Engineer: An arginine sits among glutamates on a helix of our target, an Rv0078-like C-terminal domain-containing transcriptional regulator from Pseudomonadota.

The target sequence is MEQIDSEMDERLEAISAAASDPWQGFAQRCRAYLEMAQEAEIRRIVLQDARAVLGQRQPAEEHCIDSLSRRLQALVEAGLITPAPSQALARLINGSLVDAALWIAAAEQPEQRLQQALQALELLLRGLQPPR

The starting 67-residue minibinder is SPRERVDRLYGETWRAIRELAREGRAPALAPEAVKTVENDVYPGLEEGRLDEAERILRELLRRLRAA

Structure prediction before any mutation:
């Protein structure tokens, strides 16, 4: 179980780091997180352990939220997103992604829910960007 | 087993991509490698085409480690 979480984190970090700029790194990481929810191995593990994972992984979730908060603060400092309380924004984004991933993983047709979730995510991400 | 070997190479490849990207060496290679894993390797793993996946992963690792 911990091995799959570490592998997911490694993939997301690689995707973020490989992106052309910090905004694209953040956006692609969010998209990749949702895309992983449809993968057969990840779906099986997430559905089997959803409640126990959330309860037993409270410290790990706080670490993920703290990491996301630091990323968001860096984006604010770079002028790439509108200033906002970074910890609160991190909790909203993390909670939305986790819930969407569970919703995708639970579907008989995960690809359909993934497509809907990605469309909704794009609207949310645009809302973070400053007016141009 | 062949599956275990491919799974190990898969994880190693993601780690190598992350390291290369964070160090800034060969900046075009990391994004290319991400696309290759997502488009060519992952679908083969889902379909059980382990020999093809292994071949692609070994070539990627060679390129990532040589950069």
């Amino acid at each position: 179980m911990e091995q799959i979480d570490s592998e997911m984190d490694e993939r997301l970090e690689a995707i973020s780091a490989a992106a052309s700029d910090p905004w694209q790194g953040f956006a692609q990481r969010c998209r990749a997180y949702l895309e992983m929810a449809q993968e057969a191995e990840i779906r099986r593990i997430v559905l089997q352990d959803a409640r126990a994972v959330l309860g037993q992984r409270q410290p790990a979730e706080e670490h993920c939220i703290d990491s996301l908060s630091r990323r968001l603060q860096a984006l604010v400092e770079a002028g790439l997103i509108t200033p906002a309380p970074s910890q609160a924004l991190a909790r909203l984004i993390n909670g939305s992604l986790v819930d969407a991933a569970l919703w995708i993983a639970a579907a008989e047709q995960p690809e359909q829910r993934l497509q809907q979730a990605l469309q909704a995510l794009e609207l949310l991400l645009r809302g973070l960007q400053p007016p141009r | 087993s062949p599956r275990e070997r491919v799974d190990r190479l898969y994880g190693e490849t993601w780690r190598a991509i992350r390291e290369l990207a964070r160090e800034g060496r060969a900046p075009a290679l990391a994004p290319e490698a991400v696309k290759t894993v997502e488009n060519d390797v992952y679908p083969g793993l889902e379909e059980g085409r382990l020999d093809e996946a292994e071949r692609i992963l070994r070539e990627l690792l060679r390129r990532l480690r040589a950069a």

Analyst: The structures and binding effects, however plausible, are predictions rather than measurements. All replacements are in the binder, and each mutant is compared with the working design, the best so far.

Engineer: Does A30→I + P31→A strengthen binding? On binder helix 2, A30 rests against target A18, which P31 only grazes.

Analyst: No, predicted binding gets much weaker, and no reliable bound arrangement emerges. Isoleucine may crowd the contact, or losing proline may alter the helix.

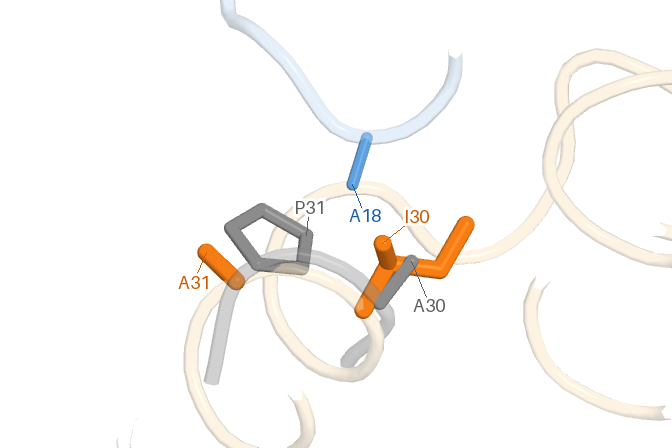
A30→I + P31→A is overlaid on the working design near target A18, with old side chains gray, new ones orange and target residues blue. Each close-up shows one of several predicted models, with close polar atoms joined by dashes; the discussion ignores those that don't recur across predictions.

Engineer: Is binding worse or better with W14→K + R18→Q? On helix 1, W14 covers target R11, A14 and I15, while R18 salt-bridges target E10 and touches E13 and A14.

Analyst: Far worse in the prediction, with no dependable placement. Losing both an aromatic surface and a charge pair probably undermines the interface.

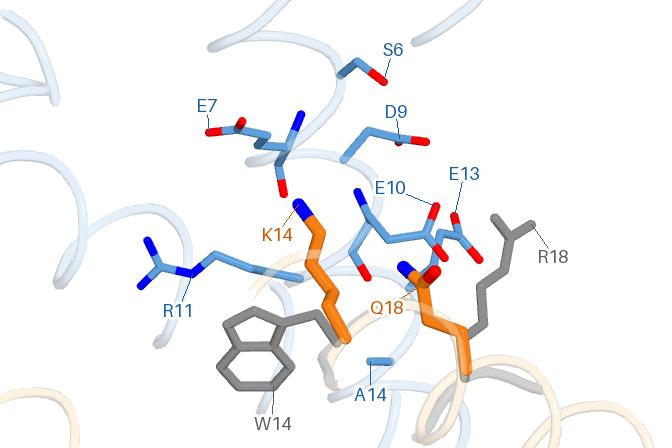
W14→K + R18→Q is overlaid near target E10, R11, E13 and A14.

Engineer: Is G11→R + W14→Y + E38→M likely to hurt? G11 has no lasting contact, W14 covers its patch, and E38 on helix 2 brushes target I15.

Analyst: Yes, it likely hurts badly. The docking is uncertain, so contacts cannot single out a cause.

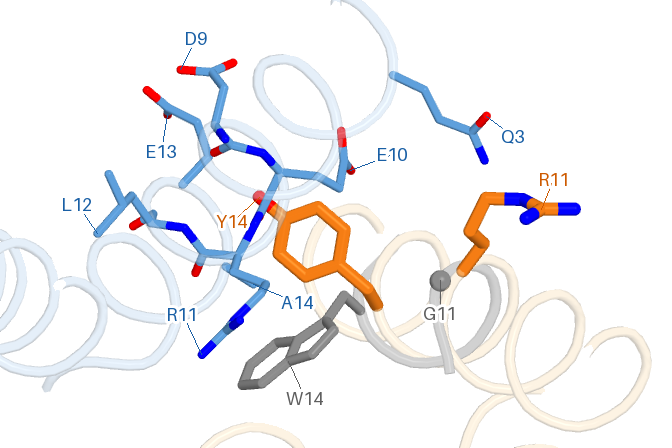
G11→R + W14→Y is overlaid near target E10, R11 and A14.

Engineer: Does A21→M + E46→D strengthen binding? A21 on helix 1 meets target A17 and A18; E46 on helix 2 skims target A40.

Analyst: No, computed binding falls sharply, without a settled pose. Methionine may be too large where alanines meet.

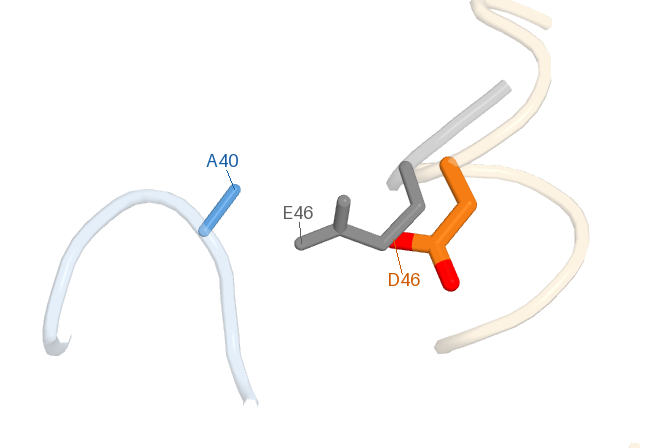
E46→D is overlaid near target A40.

Engineer: Is binding worse or better with V34→Y + Y42→H? On helix 2, V34 grazes target I15 and A18, and Y42 leans on target E39.

Analyst: Much worse, as modelled, and the placement is unresolved. Tyrosine may not fit in the valine's space.

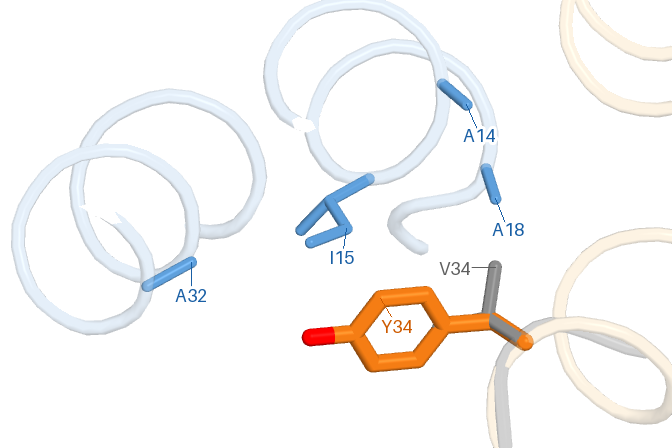
V34→Y is overlaid near target I15 and A18.

Engineer: Is W14→Y + E46→D likely to hurt? It shrinks the ring over target R11, A14 and I15 and the acid beside target A40.

Analyst: Yes, a large loss is expected, with no convincing complex. The smaller side chains may fall short of their partners.

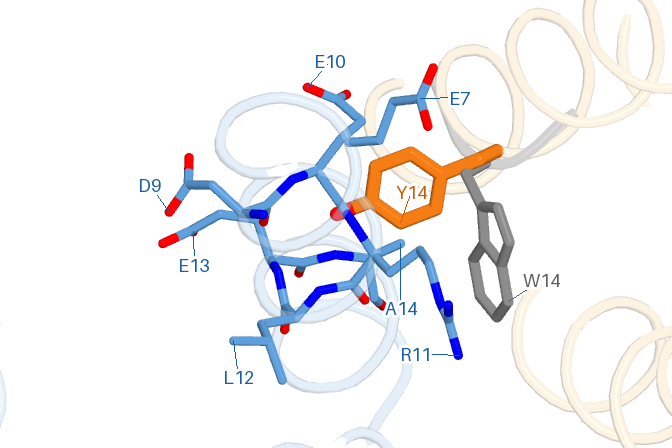
W14→Y is overlaid near target E10, R11 and A14.

Engineer: Does R18→K + A30→Y strengthen binding? R18 pairs with target E10, and A30 touches target A18.

Analyst: No, predicted binding is far weaker, and the pose is unreliable. Lysine keeps the charge, so its shorter reach or the tyrosine's bulk may be responsible.

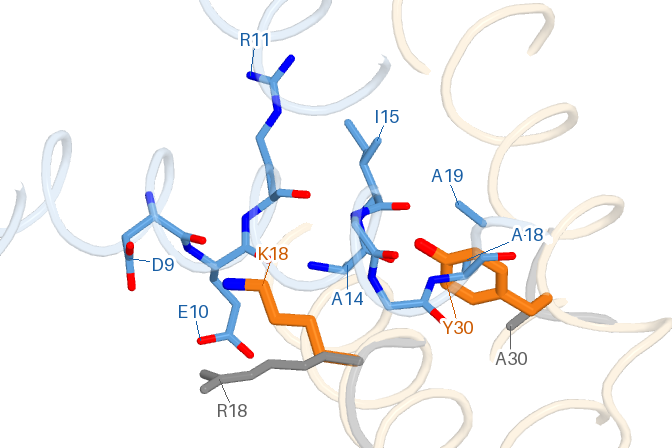
R18→K + A30→Y is overlaid near target E10, A14 and A18.

Engineer: Is binding worse or better with Y10→I + G11→R? On helix 1, Y10 only brushes target R11, and G11 has no regular partner.

Analyst: Far better in the prediction, so this becomes the working design. Both new side chains lie against target E7. Binder R3 gains a salt bridge to target E41, W14 trades target I15 for E10, and Y42 leaves target E39. Binder D7 ends up near the like-charged target E7. Arginine plausibly suits this acidic stretch, though the two replacements' effects cannot be separated.

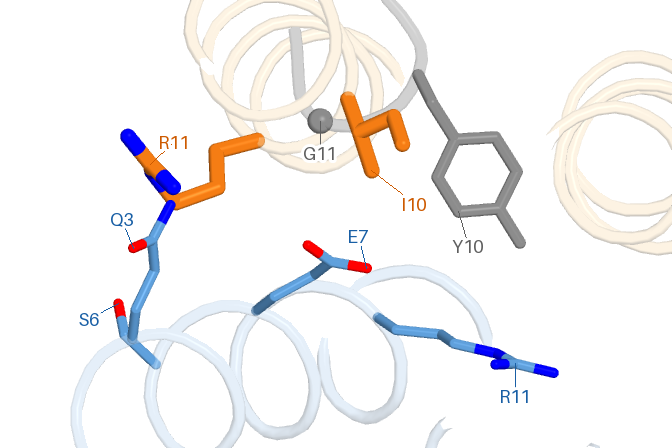
Y10→I + G11→R is shown with target Q3, S6, E7 and R11.

Engineer: Is D7→T + W14→Y + V34→L likely to hurt? D7 on helix 1 hydrogen-bonds to target Q3, W14 now covers target E10, R11 and A14, and V34 skims target I15 and A18.

Analyst: Yes, it likely hurts greatly, leaving no trustworthy pose. Altered packing may outweigh any relief from removing the acid.

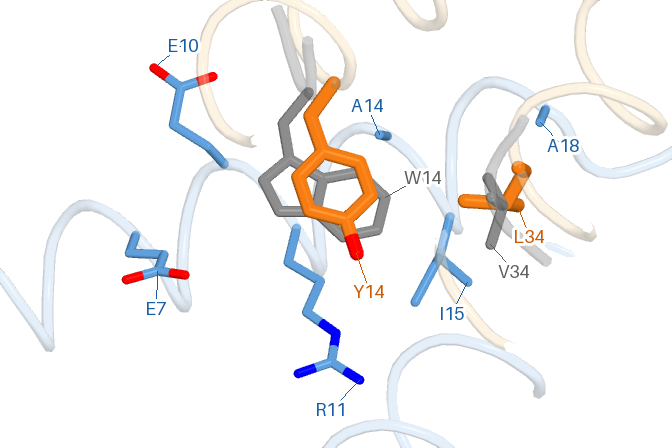
W14→Y + V34→L is shown with target R11, A14, I15 and A18.

Engineer: Does W14→T + E38→W strengthen binding? Both old residues press against target R11, and E38 also salt-bridges it.

Analyst: No, computed binding gets much weaker, with no clear docking. The target arginine probably loses both its aromatic cover and its countercharge.

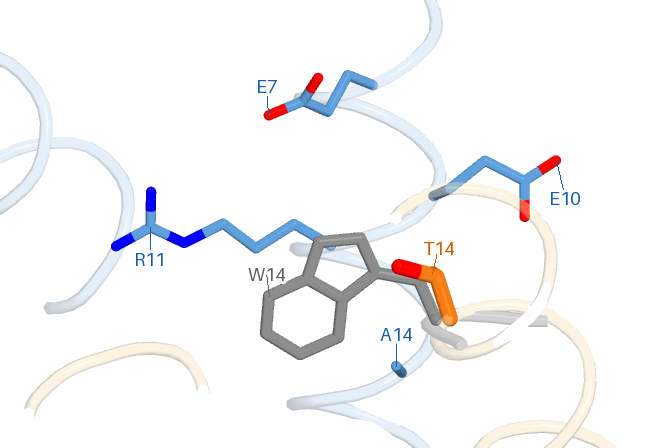
W14→T is overlaid near target E7, E10, R11 and A14.

Engineer: Is binding worse or better with D7→R + T13→V + L50→V? D7 bonds to target Q3 beside E7. Neither T13 on helix 1 nor L50 on helix 3 keeps a target contact.

Analyst: Better, as predicted, and all three carry forward into the working design. R7 lies along target E7 and salt-bridges both it and E41, while the valines stay out of the interface. Binder R11 takes over from R18 in pairing with target E10, although binder E38 and E46 now approach the acidic target E39. Turning repulsion into attraction likely explains the gain, but the valines may contribute.

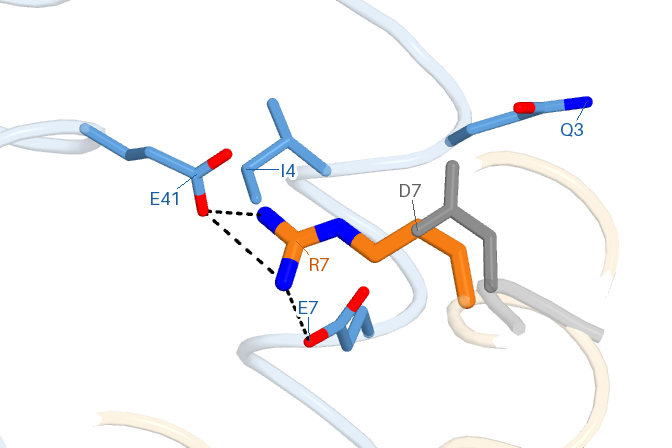
D7→R is shown with target Q3, I4, E7 and E41.

Engineer: Is R11→K + R22→K + Y42→E likely to hurt? On helix 1, R11 and R22 pair with target E10 and E13, respectively. Y42 hydrogen-bonds to target E7 and touches target R11.

Analyst: Yes, it likely hurts severely. K11 hydrogen-bonds to target S6 but lacks the salt bridge, K22 has no steady partner, and E42 sits near target E7 and E39. Lost charge pairs and added repulsion probably combine.

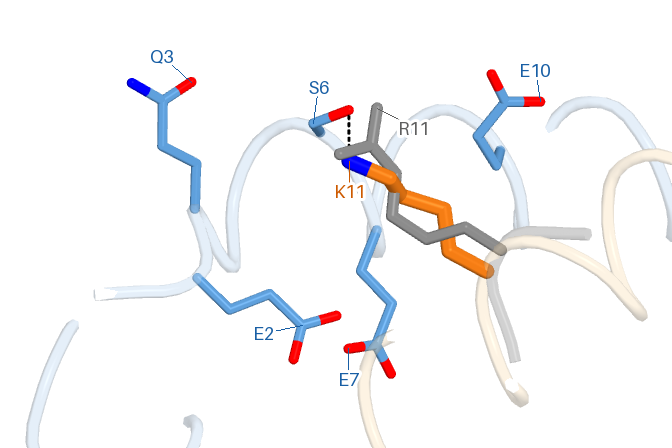
R11→K is shown with target S6, E7 and E10.

Engineer: Does R3→K + V34→E strengthen binding? R3 on helix 1 now has no persistent contact, and V34 rests on target I15.

Analyst: No, predicted binding drops steeply. K3 stays free and E34 still meets target I15, but the salt bridges from binder R7 to target E41 and binder R11 to target E10 disappear, though R18 regains its own. Placing a charge against isoleucine is probably costly.

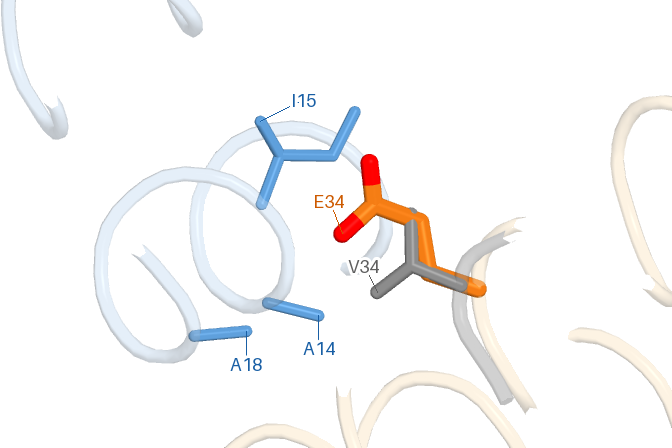
V34→E is shown with target A14, I15 and A18.

Engineer: Is binding worse or better with W14→Y + L20→A + V34→Y? W14 covers target E10, R11 and A14, V34 meets target I15, and L20 on helix 1 has no steady target partner.

Analyst: Far worse, as modelled, with uncertain placement. The tyrosines may fit poorly, and trimming leucine may loosen the binder's fold.

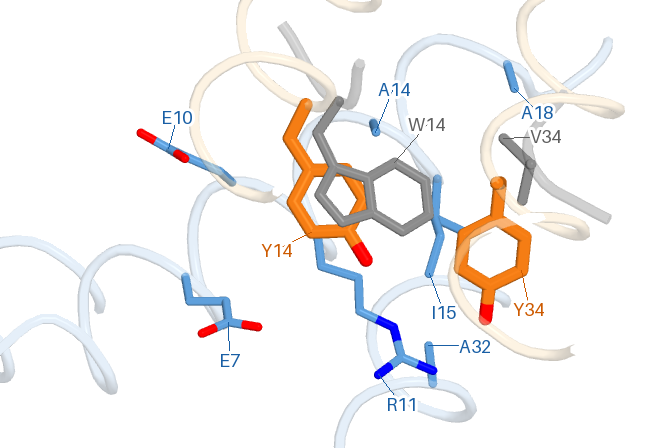
W14→Y + V34→Y is shown with target R11, A14 and I15.

Engineer: Is I17→M + E46→K likely to hurt? I17 on helix 1 touches target A14. E46 hydrogen-bonds to the backbone of target A40, near E39.

Analyst: Yes, a large loss is expected, and no firm pose remains. Lysine should ease repulsion but cannot accept a backbone hydrogen bond, and flexible methionine may pack less well.

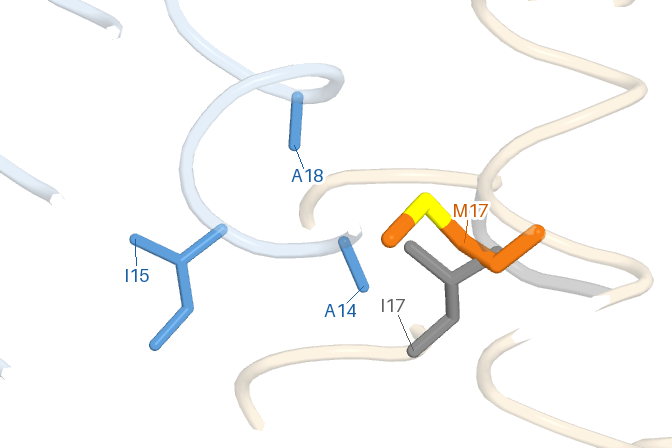
I17→M is shown with target A14, I15 and A18.

Engineer: Does W14→Y + D40→F strengthen binding? W14 spans target E10, R11 and A14, while D40 on helix 2 has no lasting target contact.

Analyst: No, computed binding is much weaker. Y14 keeps target R11 and A14 but loses E10, and F40 finds no partner. Binder I10, R15 and I17 lose packing as V34 and E38 gain some. The smaller ring may shift the binder, though F40 could also matter.

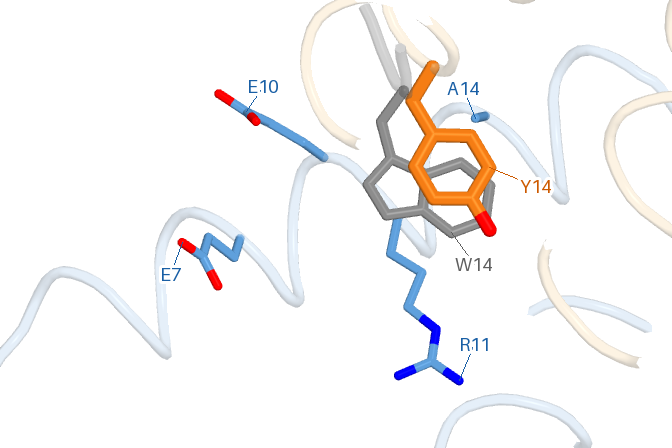
W14→Y is shown with target E7, E10, R11 and A14.

Engineer: Is binding worse or better with R11→K + Y42→H + E46→I? Binder R11 pairs with target E10, Y42 bonds to target E7, and E46 to the target A40 backbone.

Analyst: Much worse in the prediction. K11 touches target E7, H42 touches target R11, and I46 disengages. Those polar bonds all disappear, along with the bridge from binder R22 to target E13, which probably accounts for the drop.

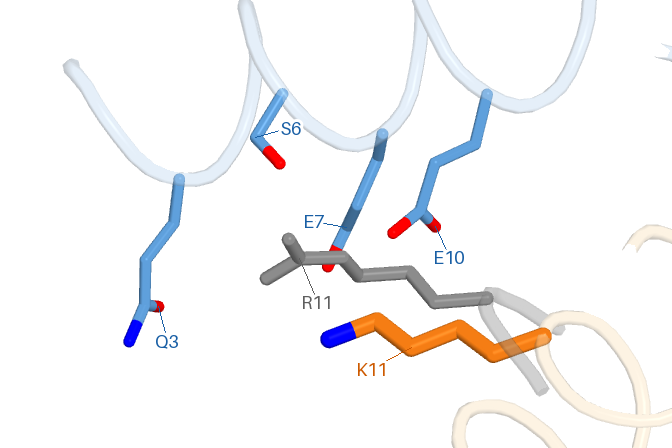
R11→K is shown with target Q3, S6, E7 and E10.

Engineer: Which design ranks highest overall?

Analyst: The one carrying D7→R + Y10→I + G11→R + T13→V + L50→V. It is predicted to bind far better than the start, with a confidently modelled interface.

Its sequence is SPRERVRRLIREVWRAIRELAREGRAPALAPEAVKTVENDVYPGLEEGRVDEAERILRELLRRLRAA

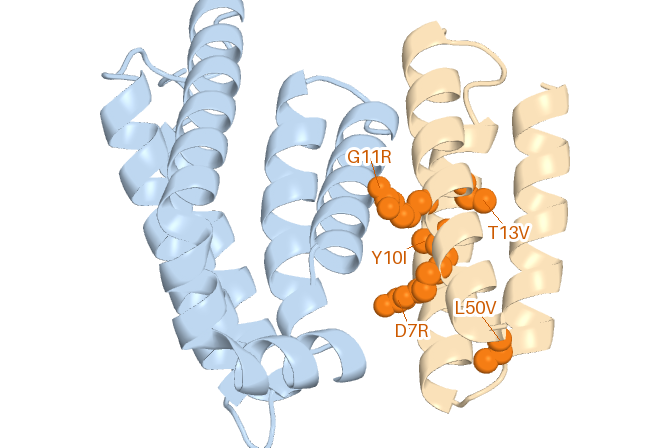
The whole final complex shows the target in pale blue, the binder in pale orange and the side chains changed from the start as orange spheres.

Engineer: What does this target want from a binder?

Analyst: The predictions favor arginines at binder positions 7, 11, 15 and 22, facing target E7, E10, E13 and E41. They favor tryptophan at 14 over target E10, R11 and A14, flanked by binder I10 and I17. Small nonpolar side chains at binder 21, 30 and 34 suit target A17, A18 and I15. On helix 2, E38 pairs with target R11, Y42 bonds to target E7, and E46 to the target A40 backbone.

They disfavor shrinking binder W14, swapping interface arginines for lysines, adding bulk at 21, 30 or 34, putting acids at 34 or 42, and replacing E46. Every mutant combines replacements, so each single-position preference remains an inference.